Target, the glycine cleavage system H protein from Chromobacterium violaceum: MSNIPAELKYVDSHEWLRLEADGSVTVGITAHAQELLGDIVFVELPKVGASLAKDEQAGVVESVKAASDVYCPIAGEVLAVNEELEGEPELANSDPYGDGWFFKIKPANAADLNGLMDAAAYAKEIGA
Binder, the starting design of 63 residues: DVRKEIKLIFRAFRLTKYDEDPRLEVIKLYAAYNKSKGKERRYYEKELYKFFRKYRKLIRLVR

Predicted starting complex, target first:
């Protein structure tokens, strides 16, 4: 059963976004995305300090099955990247919503999150 | 610097839509490198650099 946390926002390219208490936004890939990808062996993360436009490619995931782009669905500046994920890419498989997070941004406009799918819409999108 | 070279070779394979067999080969070597320590890690590092040298022309296209 795919896990789709109720508090997150989602996009059809299978990224999740969490608005944090400090106003930052954490981005990762969904449980559904990692199921489709299989075993993840390498991740490329954005550079801290980079300004990302809406839907700009922020990174790449390489799995035994495929390579997949990771996008930043809302505009923002990269505050941090998950360096543990770089050394242990399988965290994206085992804990996609926790220790498997990819990067964190300062959103250009936090209201941009309102245009993204909630958990129910995403569940319908993936046929769950 | 293994990680920088691995980043470049994956990018090269993606951009050129290269054959899957070399991509799978480097995935196996890199996974073994990451899980190894000491002499074993140095062995896989040497195997990875042989692989990067084999594809140096391709890597140069994305540098």

The target is a small protein that carries the reaction intermediate between the enzymes of glycine breakdown. The site of interest is a patch built mostly from strands: Val41, Phe42, Glu44, Val60, Glu62, Ser63, Ala66, Ala67 and Asp69. Loop residues Gln57, Val64 and Lys65 and helix residues Glu86, Gly87 and Pro89 border it. So the patch offers oily side chains, one exposed aromatic ring and several negative charges. What should a binder place against it?

Every structure and every outcome here comes from a prediction model; no assay has measured any of them. The starting design, which serves as the first current lead, has no reliably predicted placement on the target.

Would p.Arg3Lys/p.Phe10Tyr, two substitutions in the binder's helix 1, leave it binding the target any differently from the current lead?

Result: Yes, more weakly, by prediction, so the starting design remains the current lead. Lysine keeps arginine's positive charge, and tyrosine adds a hydroxyl to phenylalanine's ring. Neither the lead nor the candidate has a dependable pose, so no contacts can explain the drop.

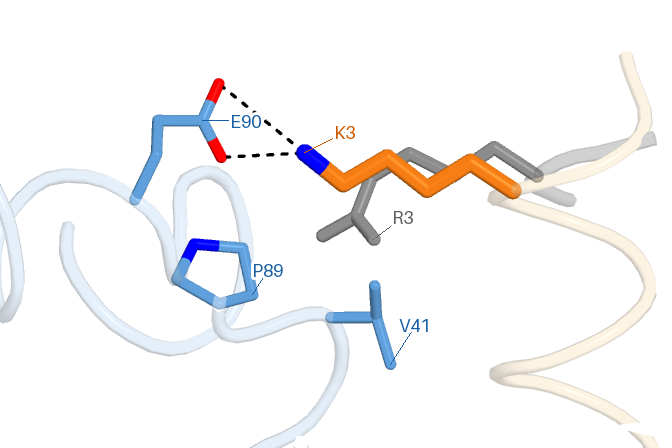
Close-up of p.Arg3Lys, old side chain gray, new one orange and target residues Val41, Pro89 and Glu90 blue, with the old binder laid onto the new pose. In every panel, a dashed line is a polar contact in that particular model; only those that persist from model to model count as bonds in the text.

Evaluate p.Arg14Gln/p.Leu24Tyr, one substitution in helix 1 and one in helix 2: better binder, worse binder, or equivalent?

Result: Worse binder, as modelled, and the current lead is unchanged. Glutamine is polar but uncharged, while tyrosine is larger and more polar than leucine. With no trustworthy pose on either side, the contacts are silent. Losing a positive charge near a glutamate-rich patch is one plausible cause, but the two substitutions are not separated.

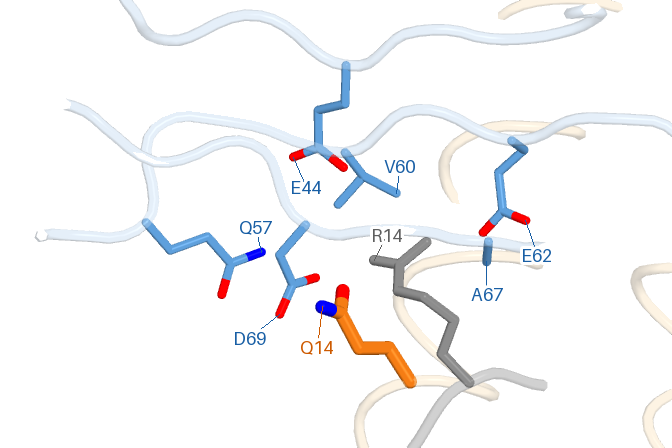
Close-up of p.Arg14Gln with target residues Glu44, Gln57, Val60, Glu62, Ala67 and Asp69.

True or false: p.Phe10Leu/p.Arg14Asn, both in helix 1, makes the binder a weaker binder of the target?

Result: True, it is predicted to become weaker, and the starting design stays in the lead. Leucine gives up the aromatic ring at position 10, and asparagine gives up the charge at position 14. Either loss could matter, but again neither design is placed with confidence, so this is inference from chemistry alone.

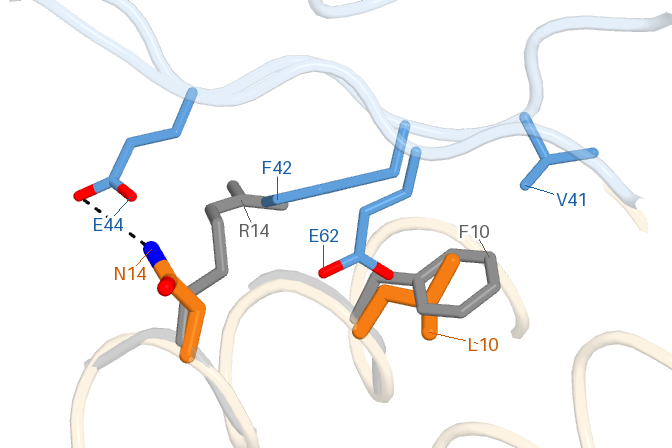
Close-up of p.Arg14Asn and p.Phe10Leu with target residues Val41, Phe42, Glu44 and Glu62, the old binder laid onto the new pose.

Would you please tell me where p.Asp21Ser/p.Ile27Leu, a pair in helix 2, stands relative to the current lead in terms of binding the target?

Result: Ahead of it, by prediction, and this candidate becomes the current lead. A clear pose now appears. Leu27 lies against the target's Val41, Ser63 and Val64, while Ser21 makes no lasting contact. An oily side chain suits the two valines, but isoleucine is oily too. Without an earlier pose to compare, the gain cannot be assigned to either substitution.

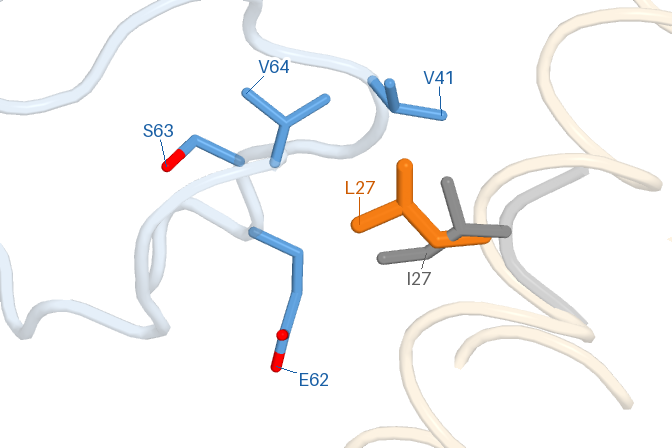
Close-up of p.Ile27Leu with target residues Val41, Glu62, Ser63 and Val64.

Would p.Ala31Leu, in helix 2, leave the binder binding the target any differently from the current lead?

Result: Yes, far more weakly, according to the model, so the lead stands. In the lead, Ala31 nestles against the target's Val41. With leucine there, the reliable pose disappears. This substitution is tested alone, so the loss belongs to it. The likely reason is size: leucine is much bulkier than alanine and may not fit.

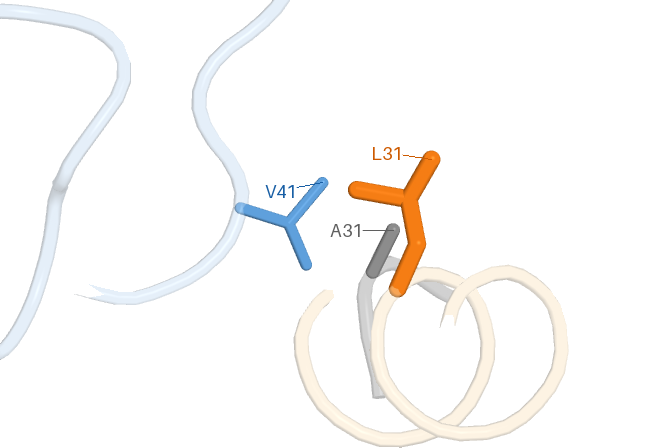
Close-up of p.Ala31Leu with target residue Val41.

Evaluate p.Arg14Ile, in helix 1: better binder, worse binder, or equivalent?

Result: Worse binder, by a wide predicted margin, and the lead is kept. Arg14 forms salt bridges with the target's Glu44 and Glu62 and also rests on Val60 and Ala67. Isoleucine could replace only the oily part of that role, and the confident pose is lost. Tested alone, the result suggests that the positive charge is what the two glutamates need.

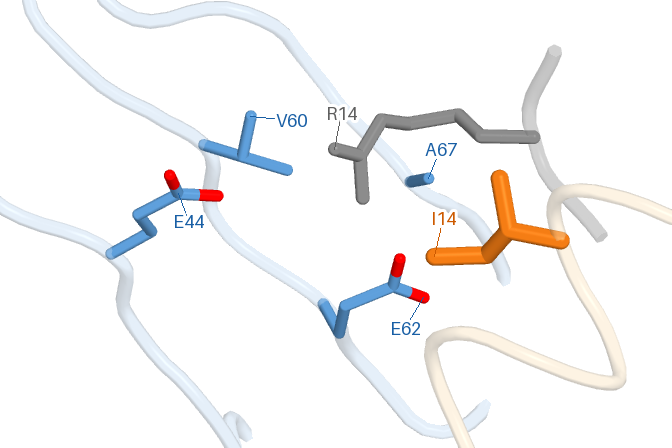
Close-up of p.Arg14Ile with target residues Glu44, Val60, Glu62 and Ala67.

True or false: p.Arg3Ile/p.Tyr30Trp, in helices 1 and 2, makes the binder a weaker binder of the target?

Result: True, it is expected to be weaker, and the lead does not change. Arg3 packs against Phe42 and Glu86, forms a salt bridge with Glu86 and hydrogen-bonds to the backbone of Val43; Ile3 keeps none of this. Trp30 still covers Val41 and Phe42, as Tyr30 does, and adds a hydrogen bond to the backbone of Val41. Arg14 also loses its bridge to Glu44. The likelier culprit is Ile3, which has neither charge nor hydrogen-bonding groups in its side chain, though the pair is not split.

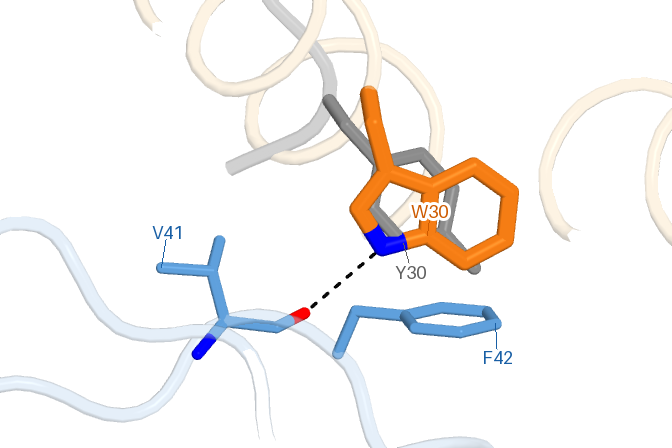
Close-up of p.Tyr30Trp with target residues Val41 and Phe42.

Would you please tell me where p.Arg3Tyr/p.Ile6Ala, both in helix 1, stands relative to the current lead in terms of binding the target?

Result: Ahead of it, in the model's ranking, and it takes over as the current lead. Tyr3 still packs on Phe42 and Glu86 and still reaches the Val43 backbone, with a hydrogen bond to Glu86 in place of the salt bridge. Ala6 continues to touch Phe42, despite being smaller. Leu27 loses Ser63 and Val64. Tyrosine probably works because it is both aromatic and polar, but the share owed to each substitution is unknown.

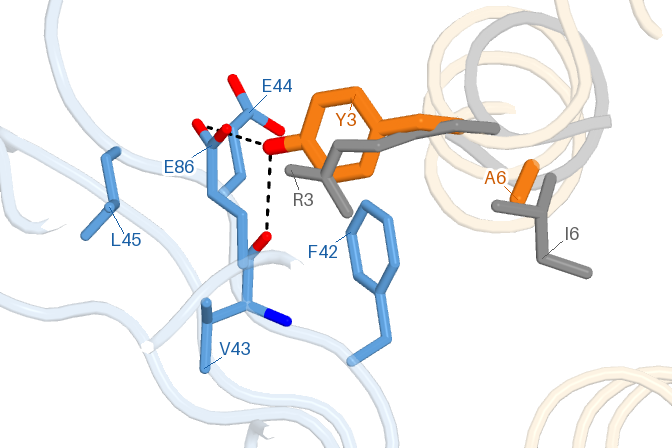
Close-up of p.Arg3Tyr and p.Ile6Ala with target residues Phe42, Val43, Glu44, Leu45 and Glu86.

Would p.Lys7Leu/p.Phe10Trp/p.Tyr30Phe, two substitutions in helix 1 and one in helix 2, leave the binder binding the target any differently from the current lead?

Result: Yes, far more weakly, by prediction, and the lead holds. Before the change, Lys7 lies along Phe42 and Glu44, Phe10 along Phe42 and Glu62, and Tyr30 along Val41 and Phe42. Afterwards no placement can be trusted. Leucine cannot offer Glu44 a positive charge, which may contribute, but three substitutions arrive together and none can be singled out.

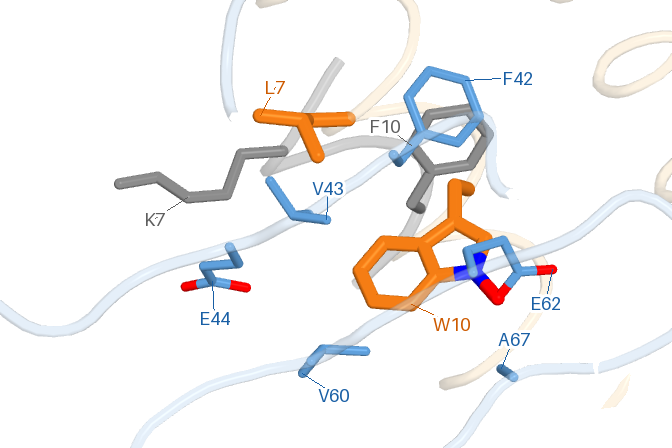
Close-up of p.Phe10Trp and p.Lys7Leu with target residues Phe42, Val43, Glu44, Val60, Glu62 and Ala67.

Evaluate p.Arg53Asn, in helix 3: better binder, worse binder, or equivalent?

Result: Equivalent, as far as the model can tell, so the lead is retained. Neither Arg53 nor Asn53 holds any steady contact with the target. Arg14 loses its packing on Ala67, with no visible cost. Removing a charge here probably matters little because the side chain sits away from the interface.

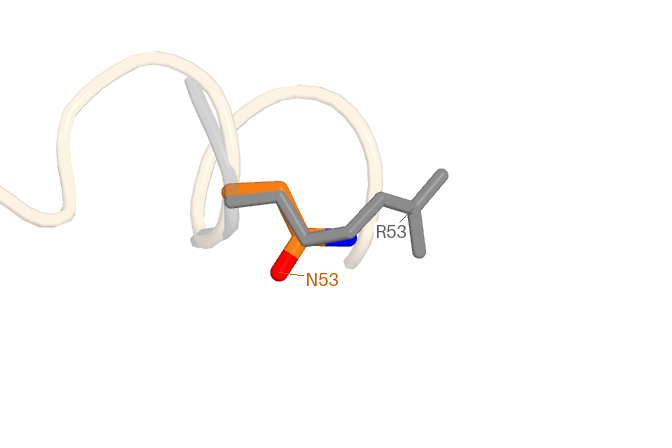
Close-up of p.Arg53Asn, with no target residue close enough to be drawn.

True or false: p.Phe10Tyr/p.Arg14Gln/p.Tyr30Trp, spanning helices 1 and 2, makes the binder a weaker binder of the target?

Result: True, and the predicted fall is large; the lead survives. Phe10 sits on Phe42 and Glu62, Arg14 on Val60 and Ala67 with a salt bridge to Glu62, and Tyr30 on Val41 and Phe42. The candidate has no dependable pose. Glutamine cannot form that salt bridge, a reasonable suspect, though the trio is never separated.

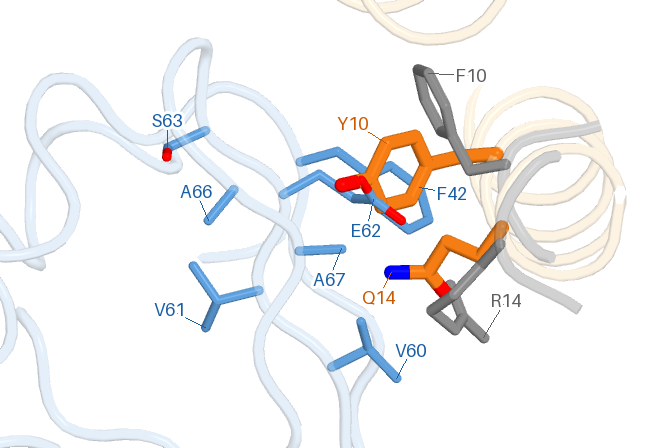
Close-up of p.Arg14Gln and p.Phe10Tyr with target residues Phe42, Val60, Val61, Glu62, Ser63, Ala66 and Ala67, the variant laid onto the earlier design's pose.

Would you please tell me where p.Lys4Glu/p.Tyr30Leu/p.Lys57Asp, with one substitution in each helix, stands relative to the current lead in terms of binding the target?

Result: Ahead of it, by prediction, and it becomes the current lead. The contacts do not explain why. Leu30 keeps Phe42 but gives up Val41, Tyr3 loses its hydrogen bond to the Val43 backbone, and Arg14 loses Ala67. Positions 4 and 57 have no steady contact before or after. Leucine is at least oily enough to suit Phe42, but the credit stays with the trio.

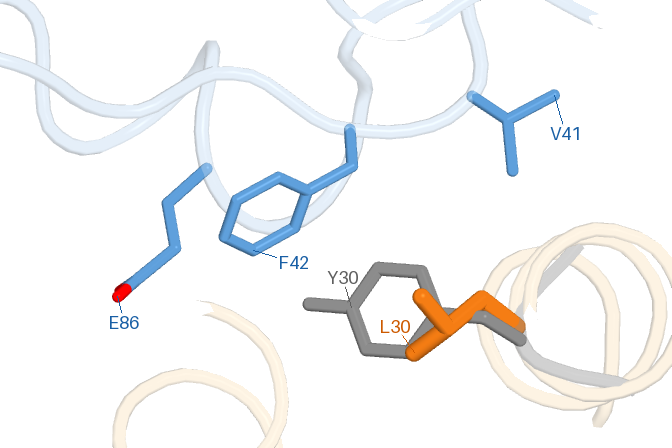
Close-up of p.Tyr30Leu with target residues Val41, Phe42 and Glu86.

Would p.Pro22Ala, in helix 2, leave the binder binding the target any differently from the current lead?

Result: Yes, more strongly, in the model's estimate, and it is carried forward as the current lead. Neither proline nor alanine at this position holds on to the target, and no other contact changes. The benefit belongs to this single substitution, but the contacts offer no reason; perhaps it acts within the binder itself.

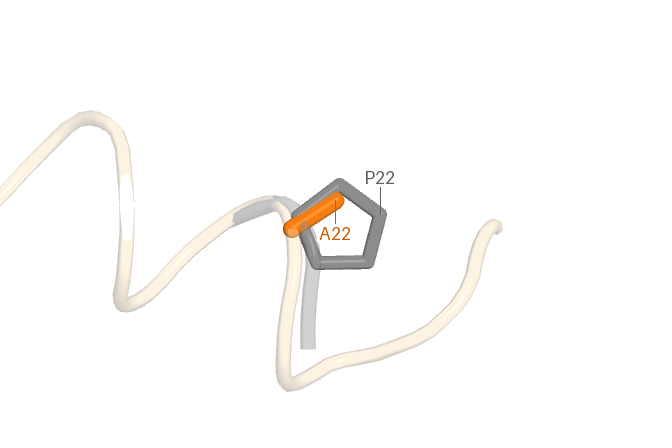
Close-up of p.Pro22Ala, with no target residue close enough to be drawn.

Evaluate p.Leu15Glu/p.Arg53Asn, in helices 1 and 3: better binder, worse binder, or equivalent?

Result: Worse binder, by prediction, and the lead stays put. Neither position touches the target steadily in either version, and Asn34 even gains a hydrogen bond to the backbone of Val41. Since p.Arg53Asn alone makes little difference in an earlier lead, p.Leu15Glu is the likelier cause. Replacing an oily side chain with a charged one may disturb the binder's own packing.

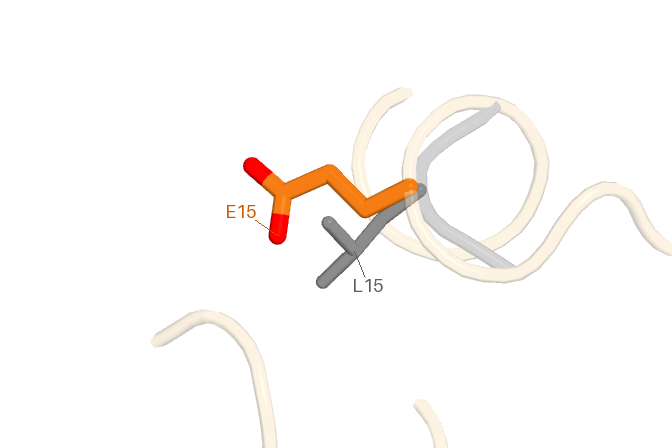
Close-up of p.Leu15Glu, with no target residue close enough to be drawn.

True or false: p.Asp19Pro, in the loop between helices 1 and 2, makes the binder a weaker binder of the target?

Result: False; its predicted binding barely shifts, and the current lead remains. Asp19 has no steady target contact and neither does Pro19. With the interface otherwise unchanged, it seems this loop position has little say in binding.

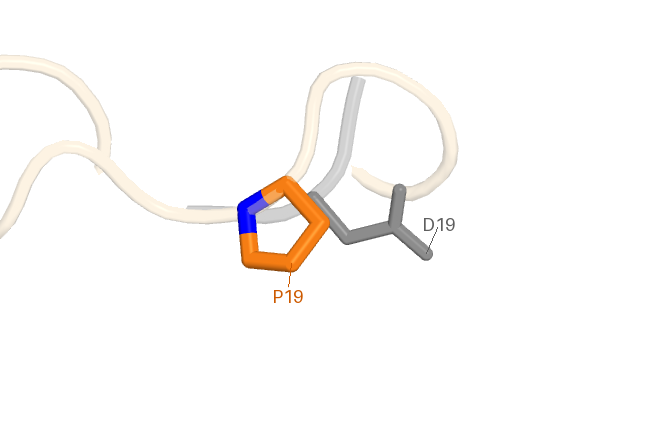
Close-up of p.Asp19Pro, with no target residue close enough to be drawn.

Would you please tell me where p.Ala6Val/p.Arg11Lys, both in helix 1, stands relative to the current lead in terms of binding the target?

Result: Far behind it, as computed, so the lead is not replaced. Val6 still packs on Phe42, just as Ala6 does, and Leu30 gains Val41. But Arg11 has a salt bridge with Glu44 that Lys11 does not keep. Lysine carries the same charge on a smaller side chain, so the lost bridge is the likelier cause, though valine's part is not excluded.

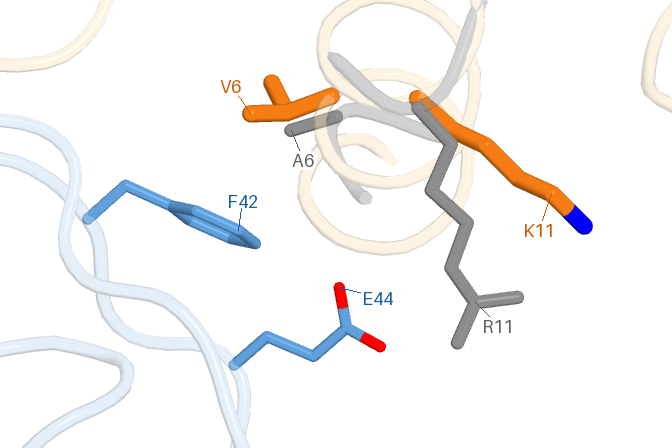
Close-up of p.Ala6Val and p.Arg11Lys with target residues Phe42 and Glu44.

The overall best is therefore the lead that p.Pro22Ala completes, predicted to be far better than the starting design and placed with confidence: DVYEEAKLIFRAFRLTKYDESARLEVLKLLAAYNKSKGKERRYYEKELYKFFRKYRDLIRLVR

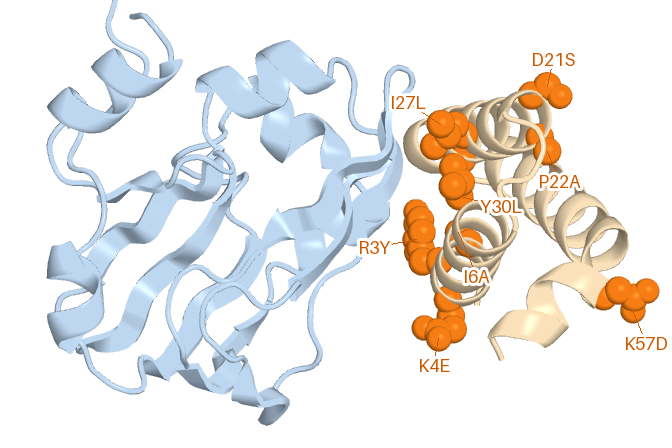
The whole final complex, target pale blue and binder pale orange, with the side chains that differ from the start as orange spheres.

What, then, does this target want? The predictions favor two helices sharing the work. On helix 1, Tyr3, Ala6, Lys7 and Phe10 gather around the target's Phe42. Position 3 favors a side chain that can both pack and form polar contacts: tyrosine and arginine both serve, while isoleucine appears only in a weaker pair. Position 10 favors phenylalanine; tyrosine, leucine and tryptophan all accompany losses, though never alone.

The acidic residues call for arginine. In the final model Arg11 pairs with Glu44, Arg14 with Asp69 and Arg23 with Glu62. Position 14 has the firmest evidence, since isoleucine alone is predicted to be ruinous there. The case at 11 is shared with position 6, and Arg23 is never varied.

On helix 2, leucines at 24, 27 and 30 meet Val64, Val41 and Phe42, so oily side chains suit these places. Position 31 favors small alanine, and bulk there is best avoided. Away from the interface, positions 19 and 53 look tolerant, yet alanine at 22 helps and glutamate at 15 probably hurts. Lack of contact, then, is no promise that a residue is free to change.